# Mutating a nanobody against a Flavobacterium DUF3887 protein

The target is a DUF3887 domain-containing protein from Flavobacterium, possibly a single domain of it. Its site combines a partly hydrophobic helical surface with a neighbouring strand and loops.

Target sequence: MKKIFYFFTVVLFVSCQFNGTNVNEESKKGEAEKVAEVLYTDIAKQDFKKAEMLFGDKFFEVTTREDLQKMFTMLNEKLGNYKSRKLANWQTTSTVGTNPATNYVLVYTVEYDKFSAEEKIILSKVDDDIKILGYNVNSKAFLN

Starting nanobody, numbered sequentially along the chain: EVQLVESGGGLVQAGGSLRLSCVASGINGLHLTQAWYRQPPGNERDWVATIRLAGTNYADSVKGRFTVSRDNAKNTLYLQMNSLEPEDTATYYCWDGQNGIWGQGTLVTVSS

A model of the two together, with the target as the first chain:
Amino acid sequence: MKKIFYFFTVVLFVSCQFNGTNVNEESKKGEAEKVAEVLYTDIAKQDFKKAEMLFGDKFFEVTTREDLQKMFTMLNEKLGNYKSRKLANWQTTSTVGTNPATNYVLVYTVEYDKFSAEEKIILSKVDDDIKILGYNVNSKAFLN
Amino acid sequence: EVQLVESGGGLVQAGGSLRLSCVASGINGLHLTQAWYRQPPGNERDWVATIRLAGTNYADSVKGRFTVSRDNAKNTLYLQMNSLEPEDTATYYCWDGQNGIWGQGTLVTVSS
């Protein structure tokens, strides 16, 4: 009787913790913002090869490395030099269990010399590294 | 909200030309990758052409006849189709790779 209860309790605790989902944790926001800080530091220095290293394989399934380099050059040409950013919105999702995953969305309002932009960064944790999977820049600068 | 709307399809004689347009709304950023696909009647959707910042690529069946281009000021992707053949008959779709979205399609019919 008591031995069966112990085995059942252990199995229940393991099963109950198997596939949890956590949303909008502040610590996960902080992890993503550290990557964004490196991105915008690299953009500010015009070190676009270094910035490329922040991007993960899933980003490059749709976009080539050459395209990303041309994007950075065009951003600098159309928007000017980076000045500052403000986090306007964010979302994080973490799962635990046999296939743990953490996904991050950051939305910044970014000030450049010539224009402002709204910039969305989509990141995921791959092994121990956080990589950029999506980077969208919306600005009136690209309308002409 | 990102939407893609194709236009410019219609009936054309073999050897003729059409220009398709795909207008994007809700996107005024840099388009890294966009493409045209087509779905012949009763068949799967086939890749036609891709445009990236670095250049363009074409399916072998359309090389030299079709040209993909875009006008960022109008937020519009184009497909110029020349020397049309009956096997080019299909519904043509634009695709935006950064957002993973499709347009509704525009029908092109090429008659003999």
């Amino acid at each position: 009787m008591k031995k069966i209860f112990y085995f059942f309790t252990v199995v229940l605790f393991v099963s109950c913790q198997f596939n949890g989902t956590n949303v909008n944790e502040e610590s996960k926001k902080g992890e993503a913002e550290k990557v964004a800080e490196v991105l915008y530091t690299d953009i500010a220095k015009q070190d676009f090869k270094k910035a490329e290293m922040l991007f993960g394989d899933k980003f490059f399934e749709v976009t080539t490395r050459e395209d990303l380099q041309k994007m950075f050059t065009m951003l600098n040409e159309k928007l000017g030099n980076y000045k500052s950013r403000k986090l306007a919105n964010w979302q994080t999702t973490s799962t635990v269990g046999t296939n743990p995953a953490t996904n991050y969305v950051l939305v910044y309002t970014v000030e450049y010399d010539k224009f402002s932009a709204e910039e969305k960064i989509i990141l995921s944790k791959v092994d121990d590294d956080i990589k950029i999977l999506g980077y969208n820049v919306n600005s009136k600068a690209f309308l002409n | 909200e990102v939407q893609l709307v194709e236009s410019g399809g219609g009936l054309v004689q073999a050897g003729g030309s059409l220009r398709l347009s795909c207008v994007a709304s809700g996107i005024n950023g840099l388009h890294l990758t966009q493409a045209w696909y087509r779905q012949p009647p009763g068949n799967e959707r086939d890749w036609v052409a891709t445009i990236r910042l670095a250049g363009t690529n074409y399916a072998d069946s359309v090389k030299g006849r079709f040209t993909v281009s875009r006008d960022n000021a109008k937020n519009t992707l184009y497909l110029q189709m020349n020397s049309l053949e009956p096997e080019d008959t299909a519904t043509y779709y634009c695709w935006d790779g950064q957002n993973g979205i499709w347009g509704q399609g525009t029908l092109v019919t090429v008659s003999s």

All structures and binding effects are a prediction model's estimates, presumably reasonable but never measured.

Initially, the binder's CDR1 loop sets Leu30 and Leu32 against target Met71, while CDR2 meets target Glu66, Asp67 and Lys70. Each round mutates the parent, the best design so far.

## Round 1

Carrying valine in place of Arg52, tryptophan in place of Leu53 and proline in place of Ala54, the binder is predicted to bind worse than the parent. In the parent, all three residues engage target Asp67, through a salt bridge, packing and a backbone hydrogen bond, respectively. The variant cannot be placed reliably, but valine cannot form that salt bridge.

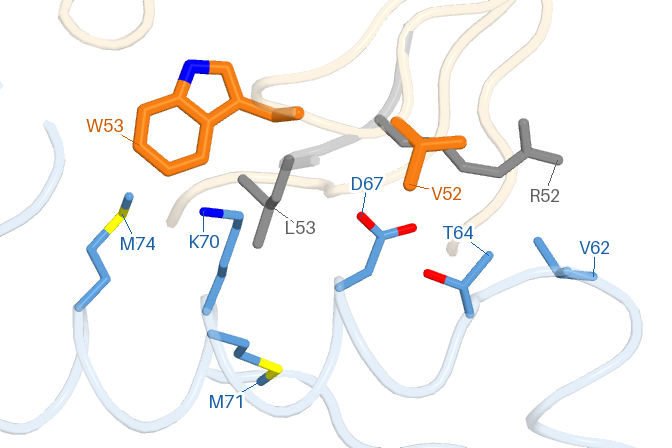
Tryptophan in place of Leu53 and valine in place of Arg52, overlaid on the parent's pose near target Asp67, Lys70 and Met71, with old side chains gray, new ones orange and target residues blue. The close-ups each come from a single predicted structure, whose polar contacts are dashed; the description keeps to bonds found in a majority of the models.

## Round 2

With phenylalanine in place of Asn28, glutamate in place of Gly29 and proline in place of Gly97, the modelled grip loosens. The parent's Asn28 rests on target Leu143, Gly29 hydrogen-bonds to target Asn138, and Gly97 grazes target Val62. The variant's position is uncertain, and no single mutation can be blamed.

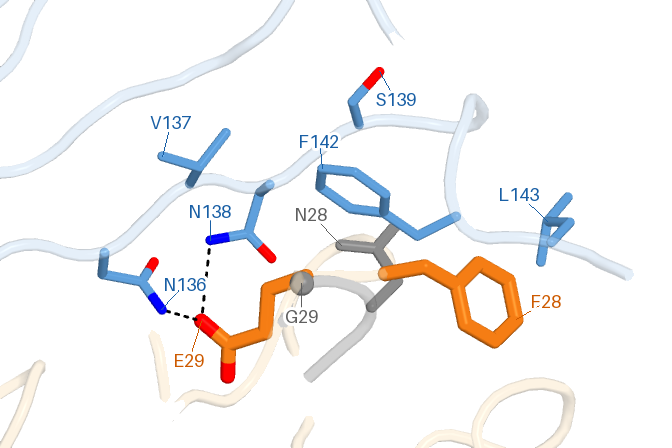
Phenylalanine in place of Asn28 and glutamate in place of Gly29, near target Asn138 and Leu143.

## Round 3

For histidine in place of Leu30, the computed verdict is a loss. Leucine lies against target Met71, Met74 and Phe142. No dependable pose emerges for histidine, whose polar ring probably suits this hydrophobic patch poorly.

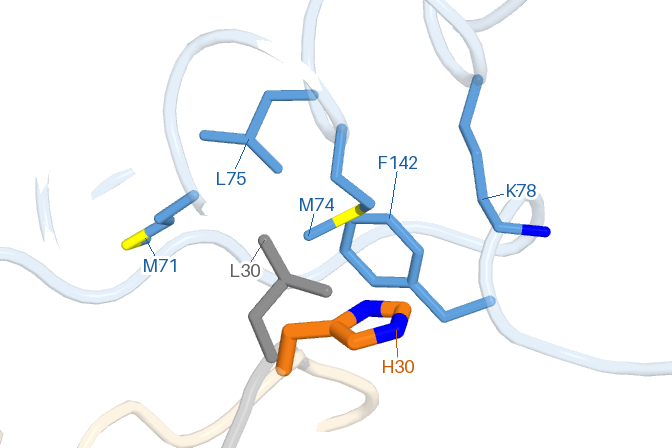
Histidine in place of Leu30, near target Met71, Met74 and Phe142.

## Round 4

With glutamine in place of Gly29 included, the binder is expected to outbind the parent. Glycine's backbone hydrogen bond to target Asn138 gives way to packing against that residue, so added side-chain surface may explain the gain. Gln29 is carried forward.

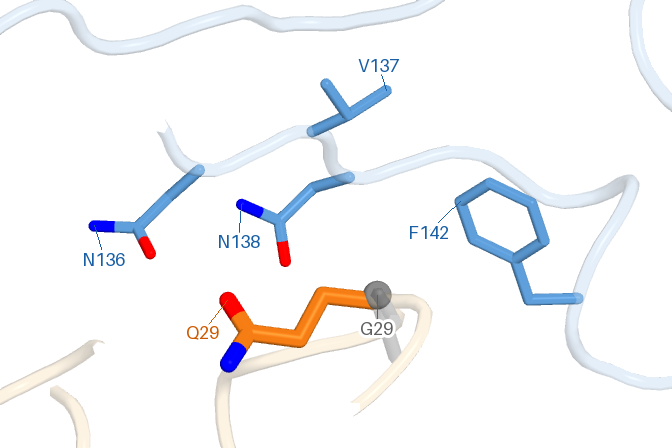
Glutamine in place of Gly29, near target Asn138.

## Round 5

Relative to the parent, serine in place of Asn28, arginine in place of Leu32 and isoleucine in place of Leu53 greatly weaken the predicted association. Both leucines contact target Met71 in the parent, and Asn28's backbone bonds to target Asn138 and Ser139. The variant has no trustworthy pose; a charge beside the methionine is one possible cause.

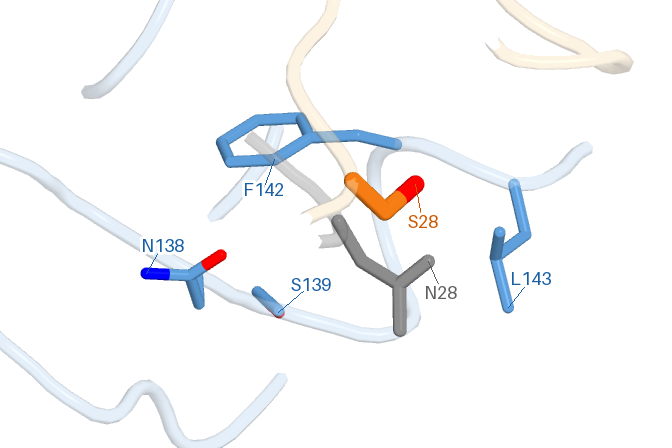
Serine in place of Asn28, overlaid on the parent's pose near target Asn138 and Ser139.

## Round 6

This round examines threonine in place of both Asn28 and Gln29, with valine in place of Leu32. Predicted binding is diminished. Thr28 loses the bond to target Asn138, and Val32 keeps target Met71 but no longer reaches Thr63. New hydrogen bonds join Thr29 to target Val137 and Asn138, Leu30 to target Val137, and Gln98 to target Thr63, yet they apparently do not compensate.

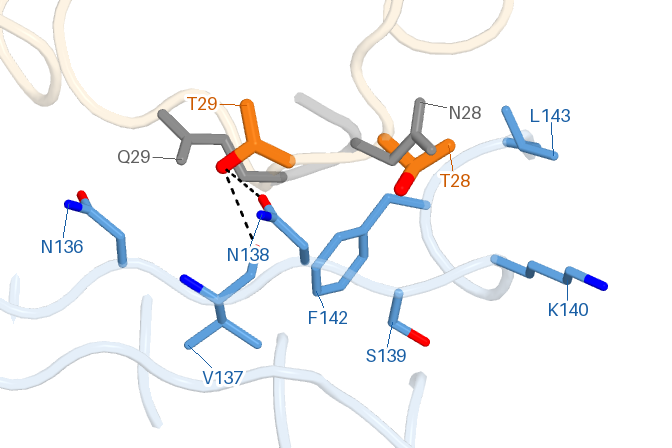
Threonine in place of Asn28 and Gln29, near target Val137, Asn138 and Ser139.

## Round 7

Carrying serine in place of Ala54, the binder is predicted to bind better than the parent. Serine keeps the backbone hydrogen bond to target Asp67 and adds another through its hydroxyl, a small donor well suited to a carboxylate. That bond likely explains the gain, and Ser54 is retained.

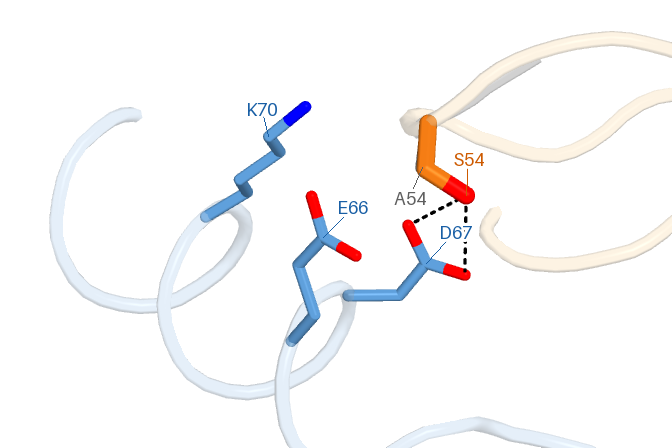
Serine in place of Ala54, near target Glu66, Asp67 and Lys70.

## Round 8

With tyrosine in place of Ile27, histidine in place of Asn28 and phenylalanine in place of Ser54, the modelled grip loosens sharply. In the parent, Ile27 brushes target Asn138 and Asn28 bonds to it. The new contacts are unresolved, though phenylalanine lacks the hydroxyl that engages target Asp67.

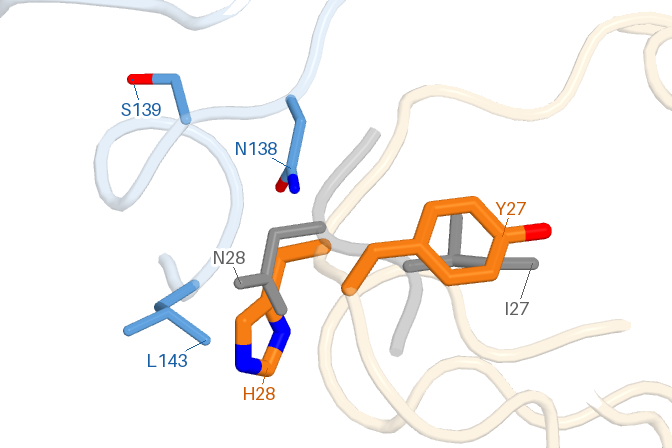
Tyrosine in place of Ile27 and histidine in place of Asn28, near target Asn138 and Leu143.

## Round 9

For phenylalanine in place of both Asn28 and Leu53, with tryptophan in place of Ser54, the computed verdict is a large loss. No reliable complex emerges. The bulky rings may crowd surfaces where the parent's smaller residues fit, around target Leu143, Met71 and Asp67.

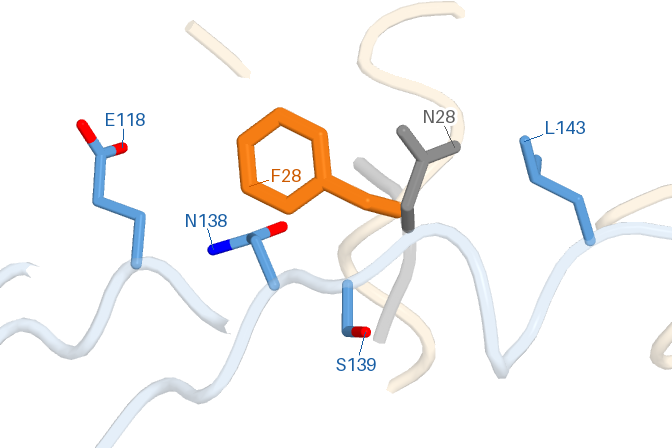
Phenylalanine in place of Asn28, overlaid on the parent's pose near target Ser139 and Leu143.

## Round 10

As long as it includes leucine in place of Asn28, tyrosine in place of Arg52 and phenylalanine in place of Leu53, the binder is expected to fall far short of the parent. Leu28 still touches target Leu143 but lacks the backbone bonds to target Asn138 and Ser139. Tyr52 loses arginine's hydrogen bond to the target's Val62 backbone, and Phe53 trades target Met71 for Asp67. Any of these changes could contribute.

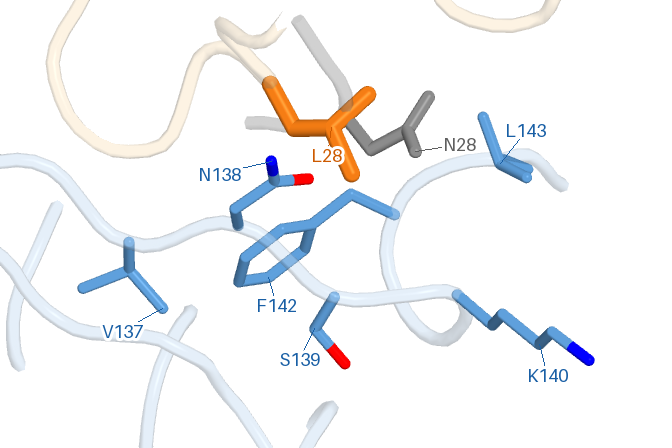
Leucine in place of Asn28, near target Asn138, Ser139 and Leu143.

## Round 11

Relative to the parent, proline in place of Gly97 weakens the predicted association. This CDR3 proline presses against target Val62, which glycine only skims, but the binder's Trp95 loses its own contact there. The exchange may cost more than it adds.

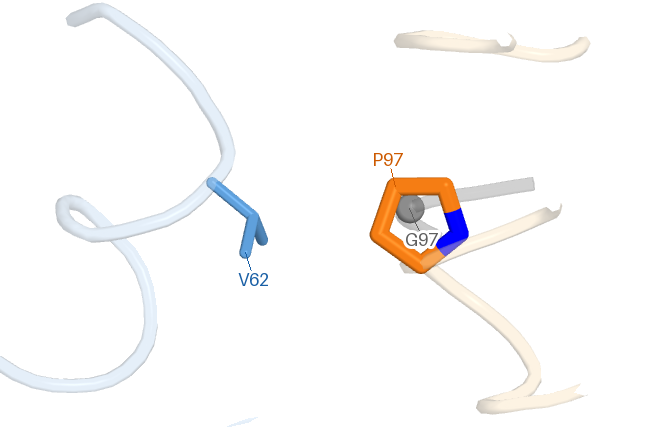
Proline in place of Gly97, near target Val62.

## Round 12

Here proline in place of Leu53 is examined. Modelled binding is diminished. Leucine spans target Lys70, Met71 and Met74, whereas proline meets target Asp67 and Lys70. Its compact ring presumably cannot cover the hydrophobic methionines.

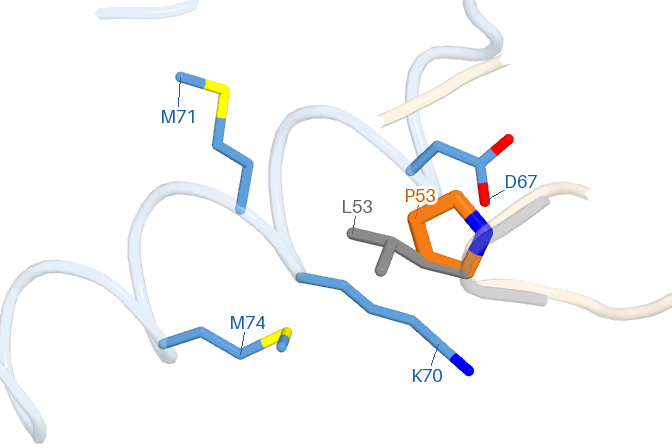
Proline in place of Leu53, near target Asp67, Lys70, Met71 and Met74.

## Round 13

Carrying tyrosine in place of Leu32, proline in place of Leu53 and asparagine in place of Ser54, the binder is predicted to bind far worse than the parent. The original residues cover target Thr63, Asp67 and Met71, among others; their replacements cannot be located with confidence. Proline is already unfavourable alone, and the other mutations may compound it.

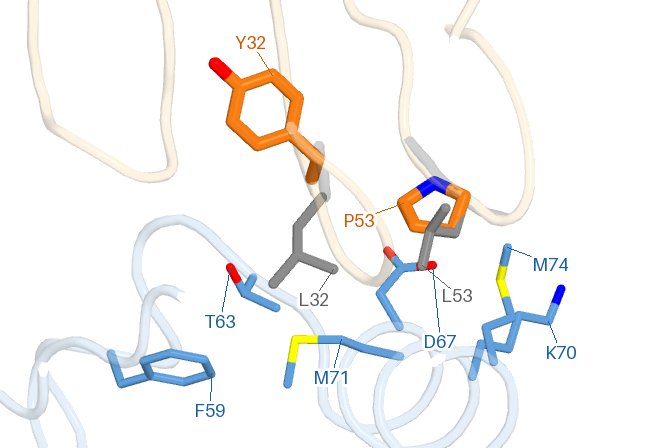
Tyrosine in place of Leu32 and proline in place of Leu53, overlaid on the parent's pose near target Thr63 and Met71.

## Round 14

With isoleucine in place of Asn28, valine in place of Leu30 and methionine in place of Leu32, the modelled grip tightens. Ile28 preserves the backbone bonds and adds contact with target Phe142. Val30 exchanges target Leu75 for Met71, while Met32 leaves target Thr63 and reaches target Phe59 and Leu68. A better hydrophobic fit is plausible, although the contributions cannot be separated. All three are carried forward.

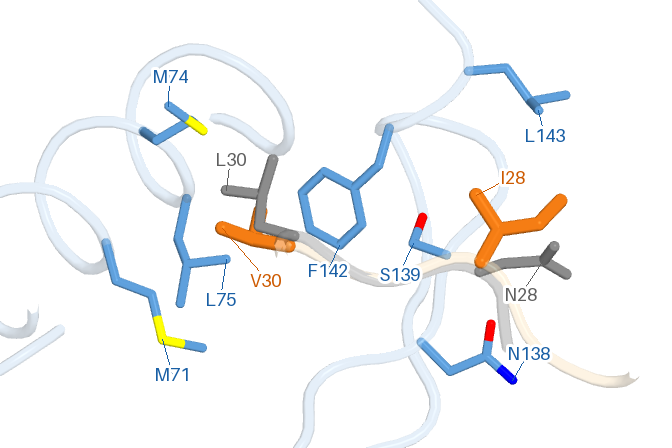
Isoleucine in place of Asn28 and valine in place of Leu30, near target Met71, Phe142 and Leu143.

## Round 15

For tyrosine in place of His31, glutamate in place of Gln34 and proline in place of Gly97, the computed verdict is a gain. Positions 31 and 34 make no consistent target contact before or after. Pro97 again sits against target Val62, Met32 gains target Asp67, and Arg52 loses its bond to target Val62. These contacts do not explain why the set helps when proline alone hurts an earlier parent. All three are kept.

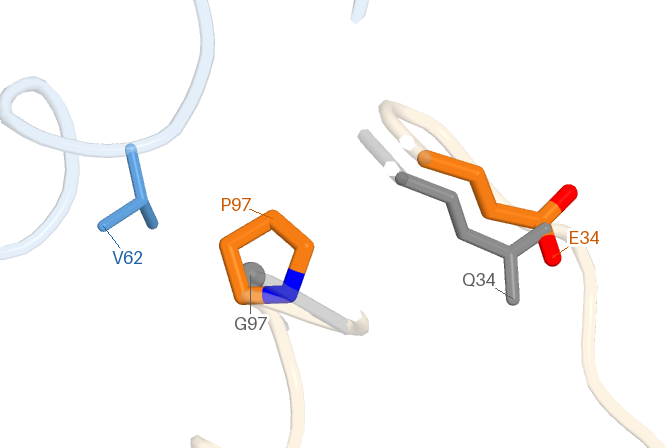
Proline in place of Gly97 and glutamate in place of Gln34, with target Val62.

## Round 16

With valine in place of both Ile28 and Arg52 and proline in place of Leu53 included, the binder is expected to underperform the parent by a wide margin. The pose is uncertain, but the shorter side chains may surrender packing: Ile28's on target Phe142, Arg52's on target Asp67, and Leu53's on target Met71 and Met74.

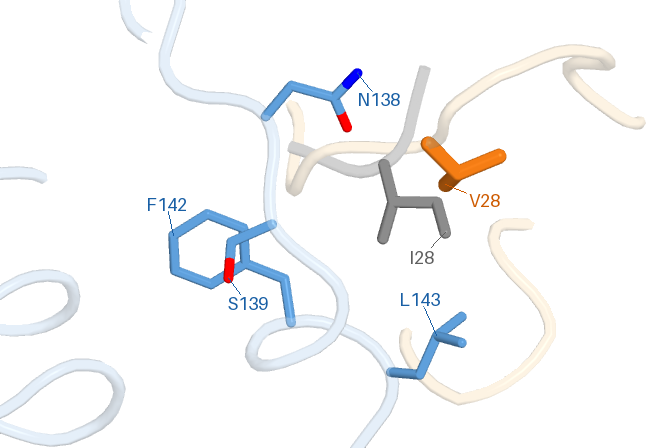
Valine in place of Ile28, overlaid on the parent's pose near target Phe142 and Leu143.

## What the predictions favor

The best design comes from round 15. It has a confidently modelled interface and is predicted to bind far better than the starting nanobody.

Final sequence: EVQLVESGGGLVQAGGSLRLSCVASGIIQVYMTEAWYRQPPGNERDWVATIRLSGTNYADSVKGRFTVSRDNAKNTLYLQMNSLEPEDTATYYCWDPQNGIWGQGTLVTVSS

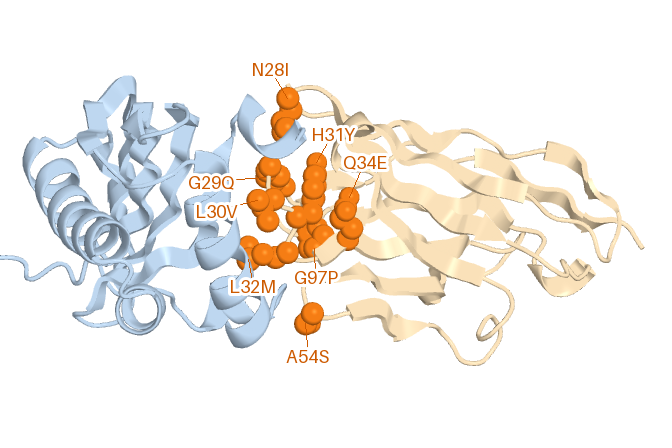
The final complex, with the target pale blue, the binder pale orange and side chains that differ from the start as orange spheres.

The predictions favor nonaromatic hydrophobic side chains across the target's helices. Ile28 covers target Phe142 and Leu143 while its backbone bonds to target Asn138 and Ser139. Val30, Met32 and Leu53 surround target Met71. At the polar edges, two mutations help individually: glutamine at binder position 29, although its contact does not persist in the final model, and a small hydroxyl at 54, which joins Arg52 against target Asp67. Pro97 appears in an improved design only alongside Tyr31 and Glu34.

The clearest choices to avoid are histidine at binder position 30 and proline at 53. Combined mutations also argue, less directly, against aromatic rings at 28, 53 or 54, arginine or tyrosine at 32, and replacing Arg52.